# Fitting a minibinder to a bacterial nucleotidyltransferase-like protein

A surface that mixes hydrophobic patches, charged side chains and open backbone edges poses a chemical problem: a binder must cover the greasy parts while giving partners to the polar groups it takes out of water. Here that surface belongs to a predicted bacterial nucleotidyltransferase, and the binder has 63 residues. All structures and effects below are a model's predictions, plausible but untested by experiment.

Target sequence: MGGGTPDTSNPEFWNGEIDWYSPTEIGEKIYANGSNKTITYLGLEKSSAKLLPAQKTILFTSRASIGDMAILIKAGATNQGFQSFIVNDEMDIYFLYSMGYKIKEFALKNASGSTFLEISKNELGKMDIFIPPTKAEQQAIGEFFRQLDDTIAFHQRELEKYQQLKQVLLDQLFV

Starting binder: EEVDLEELDDDELMQYLSEEFGFDPPSNWVLVPESEELDEDGNVVAVKYKPRLYDPNDPIFKR

The predicted pose of the binder on its target:
Amino acid sequence: MGGGTPDTSNPEFWNGEIDWYSPTEIGEKIYANGSNKTITYLGLEKSSAKLLPAQKTILFTSRASIGDMAILIKAGATNQGFQSFIVNDEMDIYFLYSMGYKIKEFALKNASGSTFLEISKNELGKMDIFIPPTKAEQQAIGEFFRQLDDTIAFHQRELEKYQQLKQVLLDQLFV
Amino acid sequence: EEVDLEELDDDELMQYLSEEFGFDPPSNWVLVPESEELDEDGNVVAVKYKPRLYDPNDPIFKR
Repeated sequence: MGGGTPDTSNPEFWNGEIDWYSPTEIGEKIYANGSNKTITYLGLEKSSAKLLPAQKTILFTSRASIGDMAILIKAGATNQGFQSFIVNDEMDIYFLYSMGYKIKEFALKNASGSTFLEISKNELGKMDIFIPPTKAEQQAIGEFFRQLDDTIAFHQRELEKYQQLKQVLLDQLFV
Repeated sequence: EEVDLEELDDDELMQYLSEEFGFDPPSNWVLVPESEELDEDGNVVAVKYKPRLYDPNDPIFKR
């Protein structure tokens, strides 16, 4: 029971110290470090929401936008649209994040629902994941993907600059 | 139903759907080792993991 929504009509449950994520906030950044909405400790206590551990949790969306992921930086909670993963000491979290594409692929193939597409917990529990036998190898692979992710981010920022330049020039030519 | 679905934000809508249609409850998972993959020489080349529901009271999760 990792996710839940405190009663939205009770203001004592909201605008507190605990980040509370919805699926629309996940997927564009590797790290989740702050949410649009927050809840109080009372809101956490009076709902099915659970406080998820910092730096050991991968938020994983399970509805509509299935398989968007982020690494949780600060302890926080989520709404019901998540099937989050908590790692133990034997697993490198960035490595697991980097192979999350395989988890997403499985979830998309096995999702169901007529109104809202969702991966059920019974289907998610059927997944097999093959991981290198040592944490050191996981860390080496994770570091490789971290460096690749940084390179991709740099090029995306450069692309955005040229797109903005093109738009400015077009606006100047077609006033 | 008497609720105006268009007035709900995404979080309220998810809460409504969970309560009215009985969606599976959200779950937290941990990957637990199940078996080892060996090469032709008998070396371990991968460990097969399965997702299991997180249980803070289970000894396997207290390590």

Each trial changes the binder and is compared with the reference, the best design so far.

## 1. Phe21 to Glu

Would Phe21 to Glu make the binder better? Probably, yes, by a wide margin, and it becomes the reference. Neither side chain touches the target steadily from this helix position. The benefit may be indirect, since binder Asp11 and Ser18 gain hydrogen bonds to target Ser22 and Arg63, respectively.

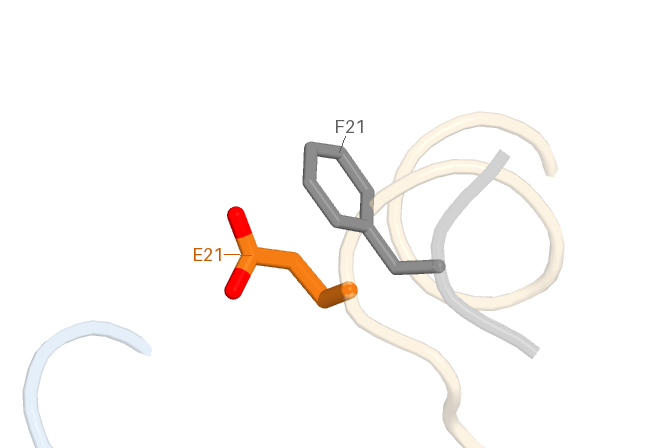
Phe21 to Glu, with the old side chain gray and the new one orange; target residues, blue in close-ups, are too distant to appear here. Only one of the repeated predictions is pictured each time, with dashes for its possible hydrogen bonds; the discussion ignores those that don't recur across predictions.

## 2. Val30 to Lys and Ile60 to Leu

Are Val30 to Lys and Ile60 to Leu a gain, a loss or a wash? A large predicted loss. In the reference, strand residue Val30 grazes target Ile86, and loop residue Ile60 grazes target Asn88. The variant cannot be placed reliably, and these light contacts do not explain why.

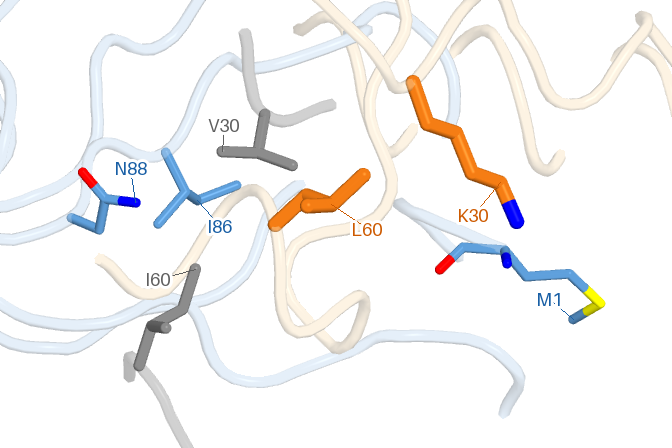
Val30 to Lys and Ile60 to Leu, laid onto the earlier pose beside target Met1, Ile86 and Asn88.

## 3. Gln15 to Asp and Tyr49 to Lys

Are Gln15 to Asp and Tyr49 to Lys bad news for binding? Yes, predicted binding suffers greatly, and no dependable pose emerges. Binder Tyr49 normally rests against target Met91 and Ile131 from the second strand, while helical Gln15 only brushes the target. Putting charge on that hydrophobic patch may be costly, but neither change is tested alone.

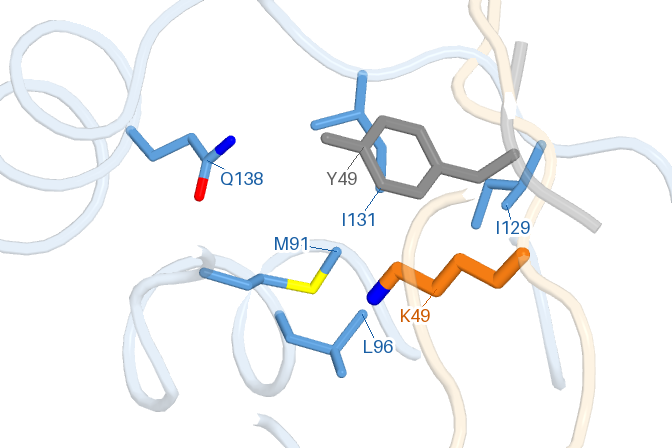
Tyr49 to Lys, laid onto the earlier pose near target Met91, Leu96, Ile129 and Ile131.

## 4. Phe23 to Leu

How does Phe23 to Leu affect binding? It sharply erodes predicted binding, leaving the pose uncertain. In the reference, this loop ring lies against target Arg63 and Glu118. A flat aromatic face suits arginine, and this version of the binder may depend on that fit.

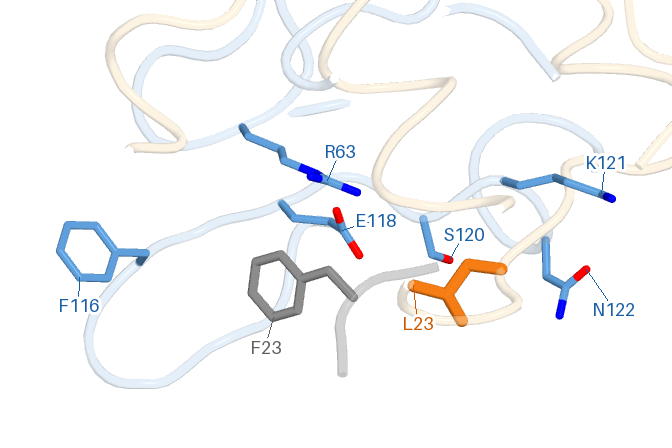
Phe23 to Leu, laid onto the earlier pose near target Arg63, Phe116 and Glu118.

## 5. Ser27 to Val

Should Ser27 to Val count as a gain-of-binding change? Yes, it is predicted to gain binding, and it joins the reference. Both loop residues touch target Lys121, but valine may better suit the lysine's hydrocarbon stem. Binder Asp10 also gains a hydrogen bond to target Thr24, and binder Asn28 settles against target Ser84.

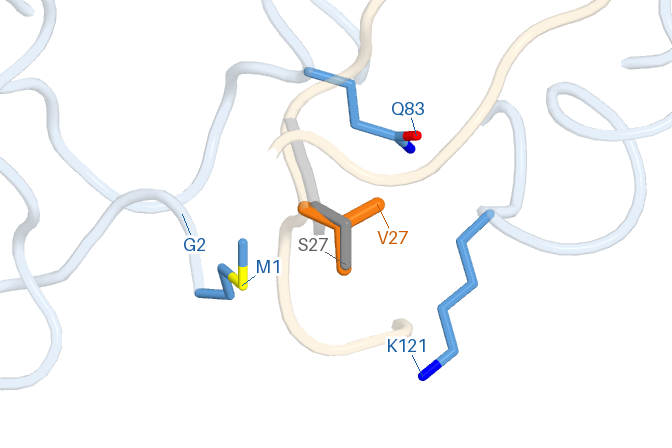
Ser27 to Val, with target Gln83 and Lys121.

## 6. Phe23 to Leu, with Val27 present

Does Phe23 to Leu strengthen binding in this reference? No, predicted binding stays about the same, and Phe23 is kept. Leucine preserves the ring's contacts with target Arg63, Phe116 and Glu118, although binder Met14 and Asp24 lose hydrogen bonds. The contrast with trial 4 suggests that Val27 makes the loop more tolerant.

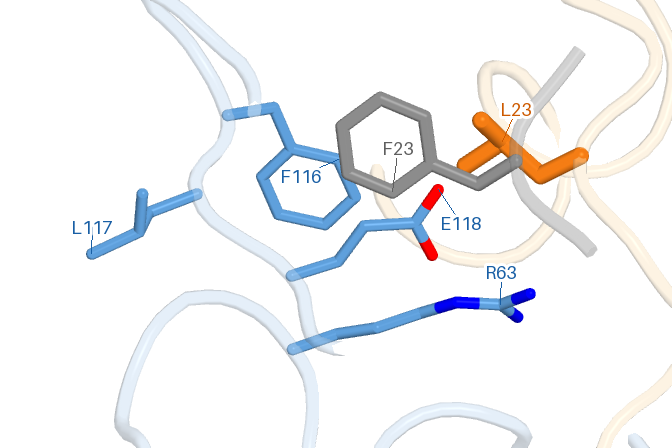
Phe23 to Leu, with target Arg63, Phe116, Leu117 and Glu118.

## 7. Val27 to Leu

Would Val27 to Leu make the binder better? Probably not; it looks worse. Both side chains meet target Lys121, so the contacts do not explain the drop. Valine's compact, branched shape may suit this loop better than either serine or the longer leucine.

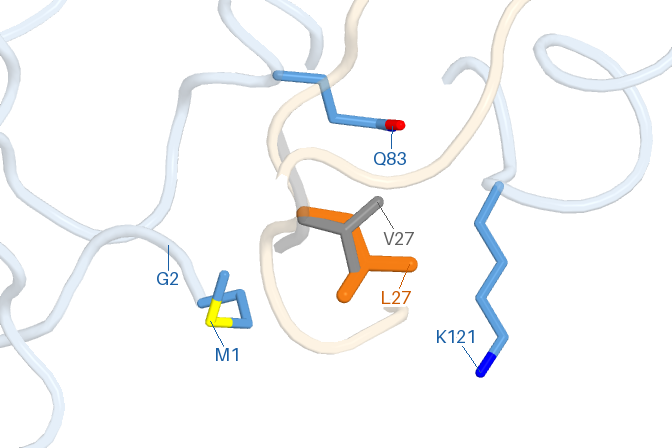
Val27 to Leu, with target Gln83 and Lys121.

## 8. Leu17 to Phe

Is Leu17 to Phe a gain, a loss or a wash? A predicted loss. From the binder's helix, leucine nestles against target Arg63 and Phe116, whereas phenylalanine finds no lasting contact. Binder Asp11 also loses its packing against target Trp20, suggesting that the bulkier ring disturbs how the helix sits.

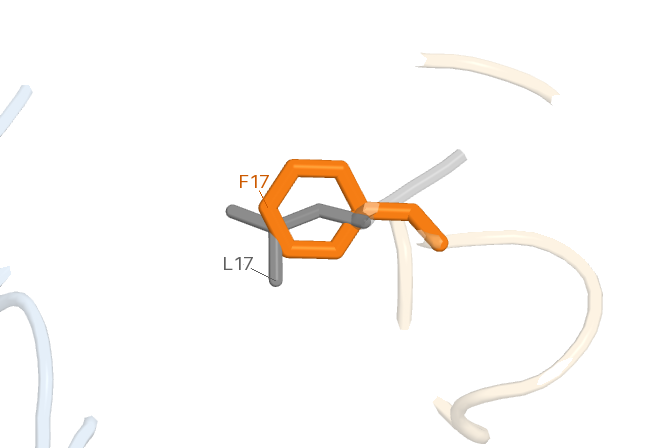
Leu17 to Phe, with the old binder laid onto the new pose and no target residue near enough to draw.

## 9. Leu17 to Ile

Is Leu17 to Ile bad news for binding? No, the prediction is neutral, and Leu17 stays. Isoleucine loses contact with target Arg63 but keeps target Phe116. Together with trial 8, this suggests that a medium-sized aliphatic group reaching that ring is enough.

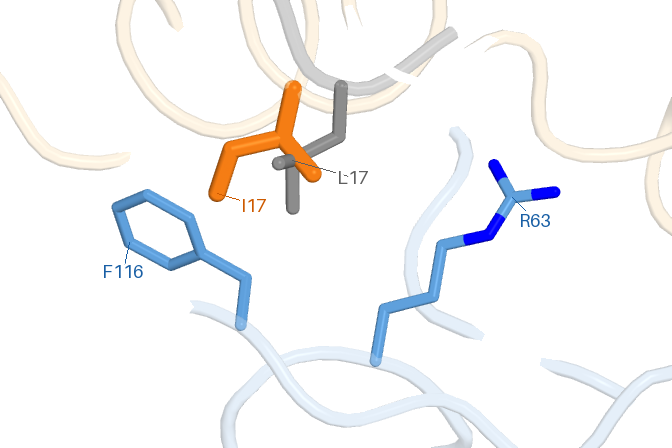
Leu17 to Ile, with target Arg63 and Phe116.

## 10. Val44 to Trp

What does Val44 to Trp do to binding? It severely erodes predicted binding. The loop valine sits against target Pro133, which tryptophan only skims, and binder Gln15 loses its hydrogen bond to target Gln80. The indole is probably too large to use this small hydrophobic surface.

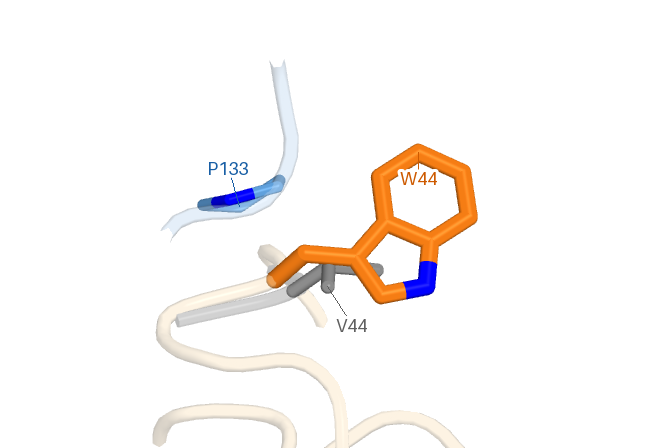
Val44 to Trp, with target Pro133.

## 11. Pro25 to Asp and Phe61 to Asp

Should Pro25 to Asp with Phe61 to Asp count as a gain-of-binding variant? Yes, it gains predicted binding, and both loop changes enter the reference. Binder position 61 trades packing against target Ile86 and Asn88 for a backbone hydrogen bond to target Lys56. Binder Asp25 brushes target Lys121, as proline does, and also target Arg63. Negative charge near these basic residues may help, but neither change can take the credit alone.

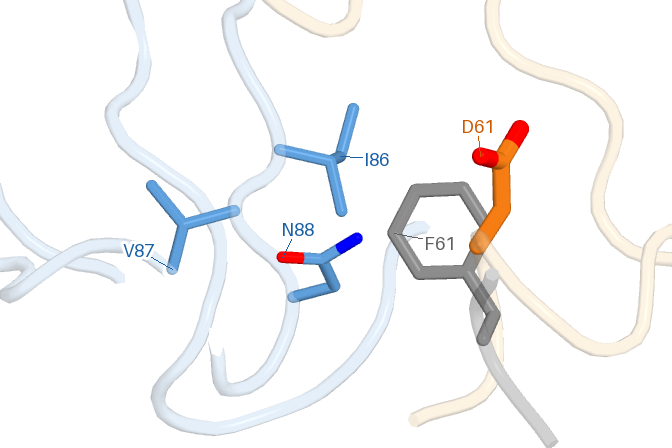
Phe61 to Asp, with target Ile86, Val87 and Asn88.

## 12. Asp11 to Trp

Does Asp11 to Trp strengthen binding? No, modelled binding gets weaker. This helical aspartate forms a salt bridge with target Lys37, hydrogen-bonds to target Ser22 and Asn79, and leans on target Trp20. Tryptophan keeps none of these contacts, probably because the site suits a small, negatively charged acceptor.

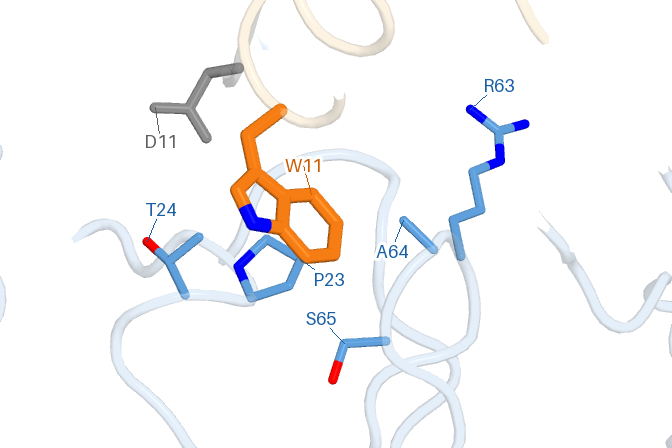
Asp11 to Trp, with the old binder laid onto the new pose near target Pro23, Thr24 and Arg63.

## 13. Asn28 to Thr and Leu31 to Arg

Would Asn28 to Thr with Leu31 to Arg make the binder better? Probably not; it looks far worse, and the pose shifts. On the binder's first strand, Leu31 covers target Phe85, Leu96 and Ile129, whereas arginine hydrogen-bonds to the backbone of target Pro133. Binder loop position 28 gives up its hydrogen bond to target Ser84 and touches target Asn88. Lost hydrophobic packing is a plausible cause, though the changes are not separated.

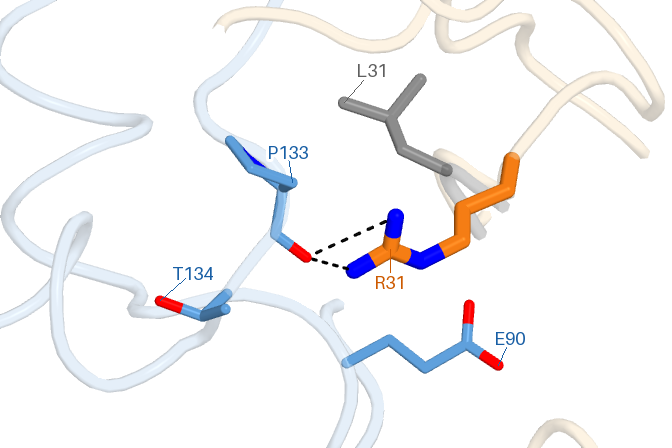
Leu31 to Arg, with the old binder laid onto the new pose near target Glu90, Pro133 and Thr134.

## 14. Glu21 to Leu and Val44 to Ile

Are Glu21 to Leu and Val44 to Ile a gain, a loss or a wash? A computed loss. In this reference, binder Glu21 hydrogen-bonds to target Ser114 and Thr115 and touches target Phe116; leucine makes no stable contact. Binder Ile44 still meets target Pro133. The missing polar bonds seem the likelier cause, but either change could contribute.

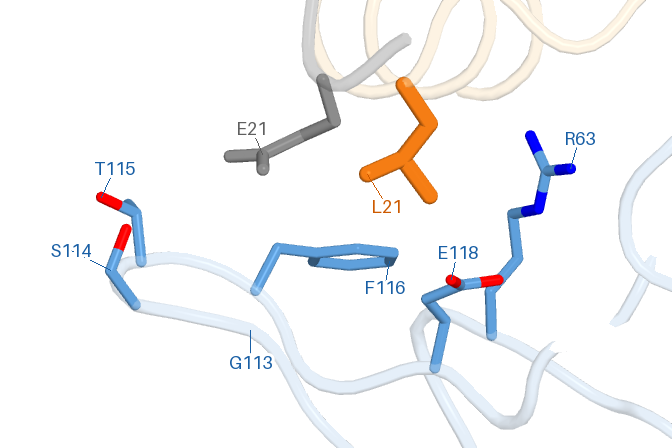
Glu21 to Leu, with target Ser114, Thr115 and Phe116.

## 15. Asp11 to Arg

Is Asp11 to Arg bad news for binding? Yes, binding is expected to suffer. Arginine leaves the aspartate's polar network for target Thr5 and Thr8, and binder Asp9 loses its salt bridge to target Lys37. Charge repulsion may contribute, but neutral tryptophan also does worse, pointing to the loss of the small carboxylate.

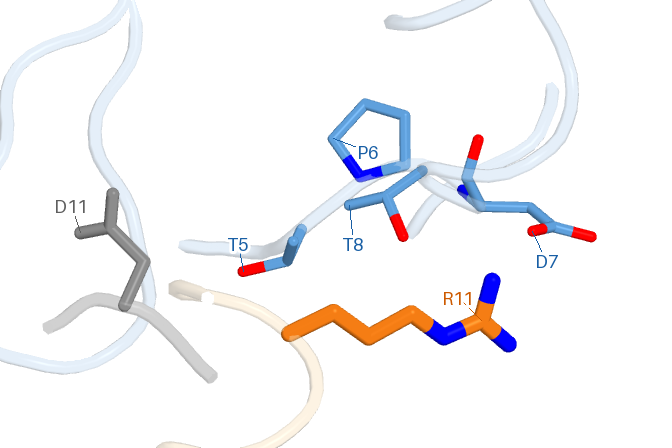
Asp11 to Arg, with the old binder laid onto the new pose near target Thr5 and Thr8.

## 16. Pro26 to Asp

How does Pro26 to Asp affect binding? It erodes predicted binding. Aspartate keeps the contact with target Gln80, adding a salt bridge to target Arg63 and a backbone hydrogen bond to target Gly2. However, binder Glu12 parts from target Thr8, and binder Met14 from target Phe116. Proline's stiffening of the loop may be worth more than the added bonds.

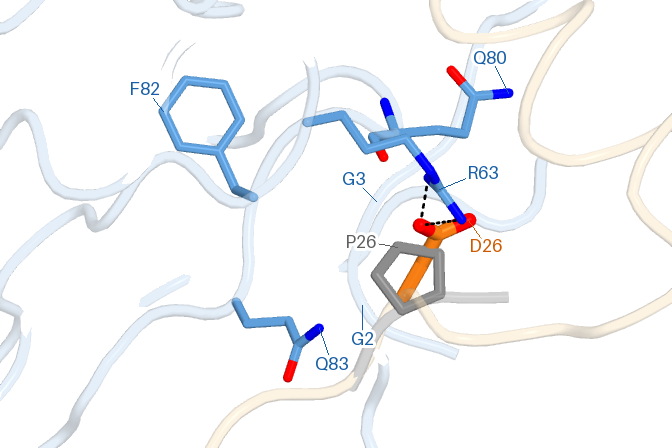
Pro26 to Asp, with target Gly2, Arg63 and Gln80.

## What this target wants

The best design comes from trial 11. It carries Phe21 to Glu, Pro25 to Asp, Ser27 to Val and Phe61 to Asp, and is predicted to be far better than the start, with a confidently modelled interface.

Final binder: EEVDLEELDDDELMQYLSEEEGFDDPVNWVLVPESEELDEDGNVVAVKYKPRLYDPNDPIDKR

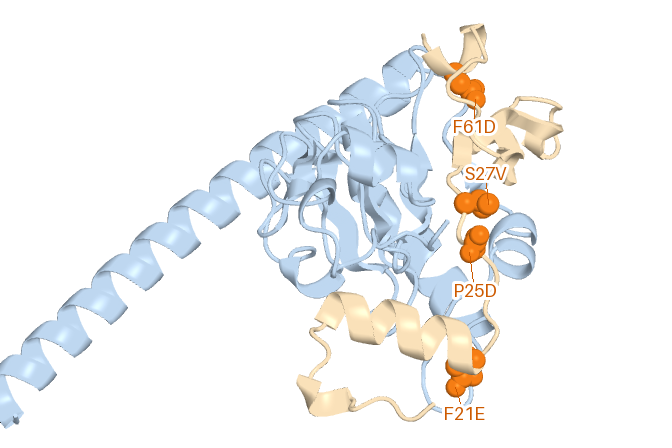
The final complex, with the target pale blue, the binder pale orange and side chains that differ from the start as orange spheres.

On the binder's strands, the predictions favor hydrophobic side chains alongside backbone pairing. Leu31 covers target Phe85, Leu96 and Ile129, and Tyr49 covers target Met91 and Ile131. Binder Trp29, never varied, lies against target Phe85 and Leu124 and pairs its backbone with target Ser84 and Ile86.

On the binder's helix, they favor a small acid at position 11 for target Lys37, leucine or isoleucine at 17 for target Phe116, and glutamate at 21 near target Ser114 and Thr115. In the binder's loops, they favor proline at 26, compact valines at 27 and 44, and the aspartates at 25 and 61 taken together. Phenylalanine is the safer choice at 23, since tolerance of leucine depends on the surrounding sequence.

The predictions argue against bulky rings at binder positions 11, 17 and 44, against reversing the charge at 11 and, from paired changes only, against positive charge at 31 and 49. They also warn that a new salt bridge does not by itself make a better design.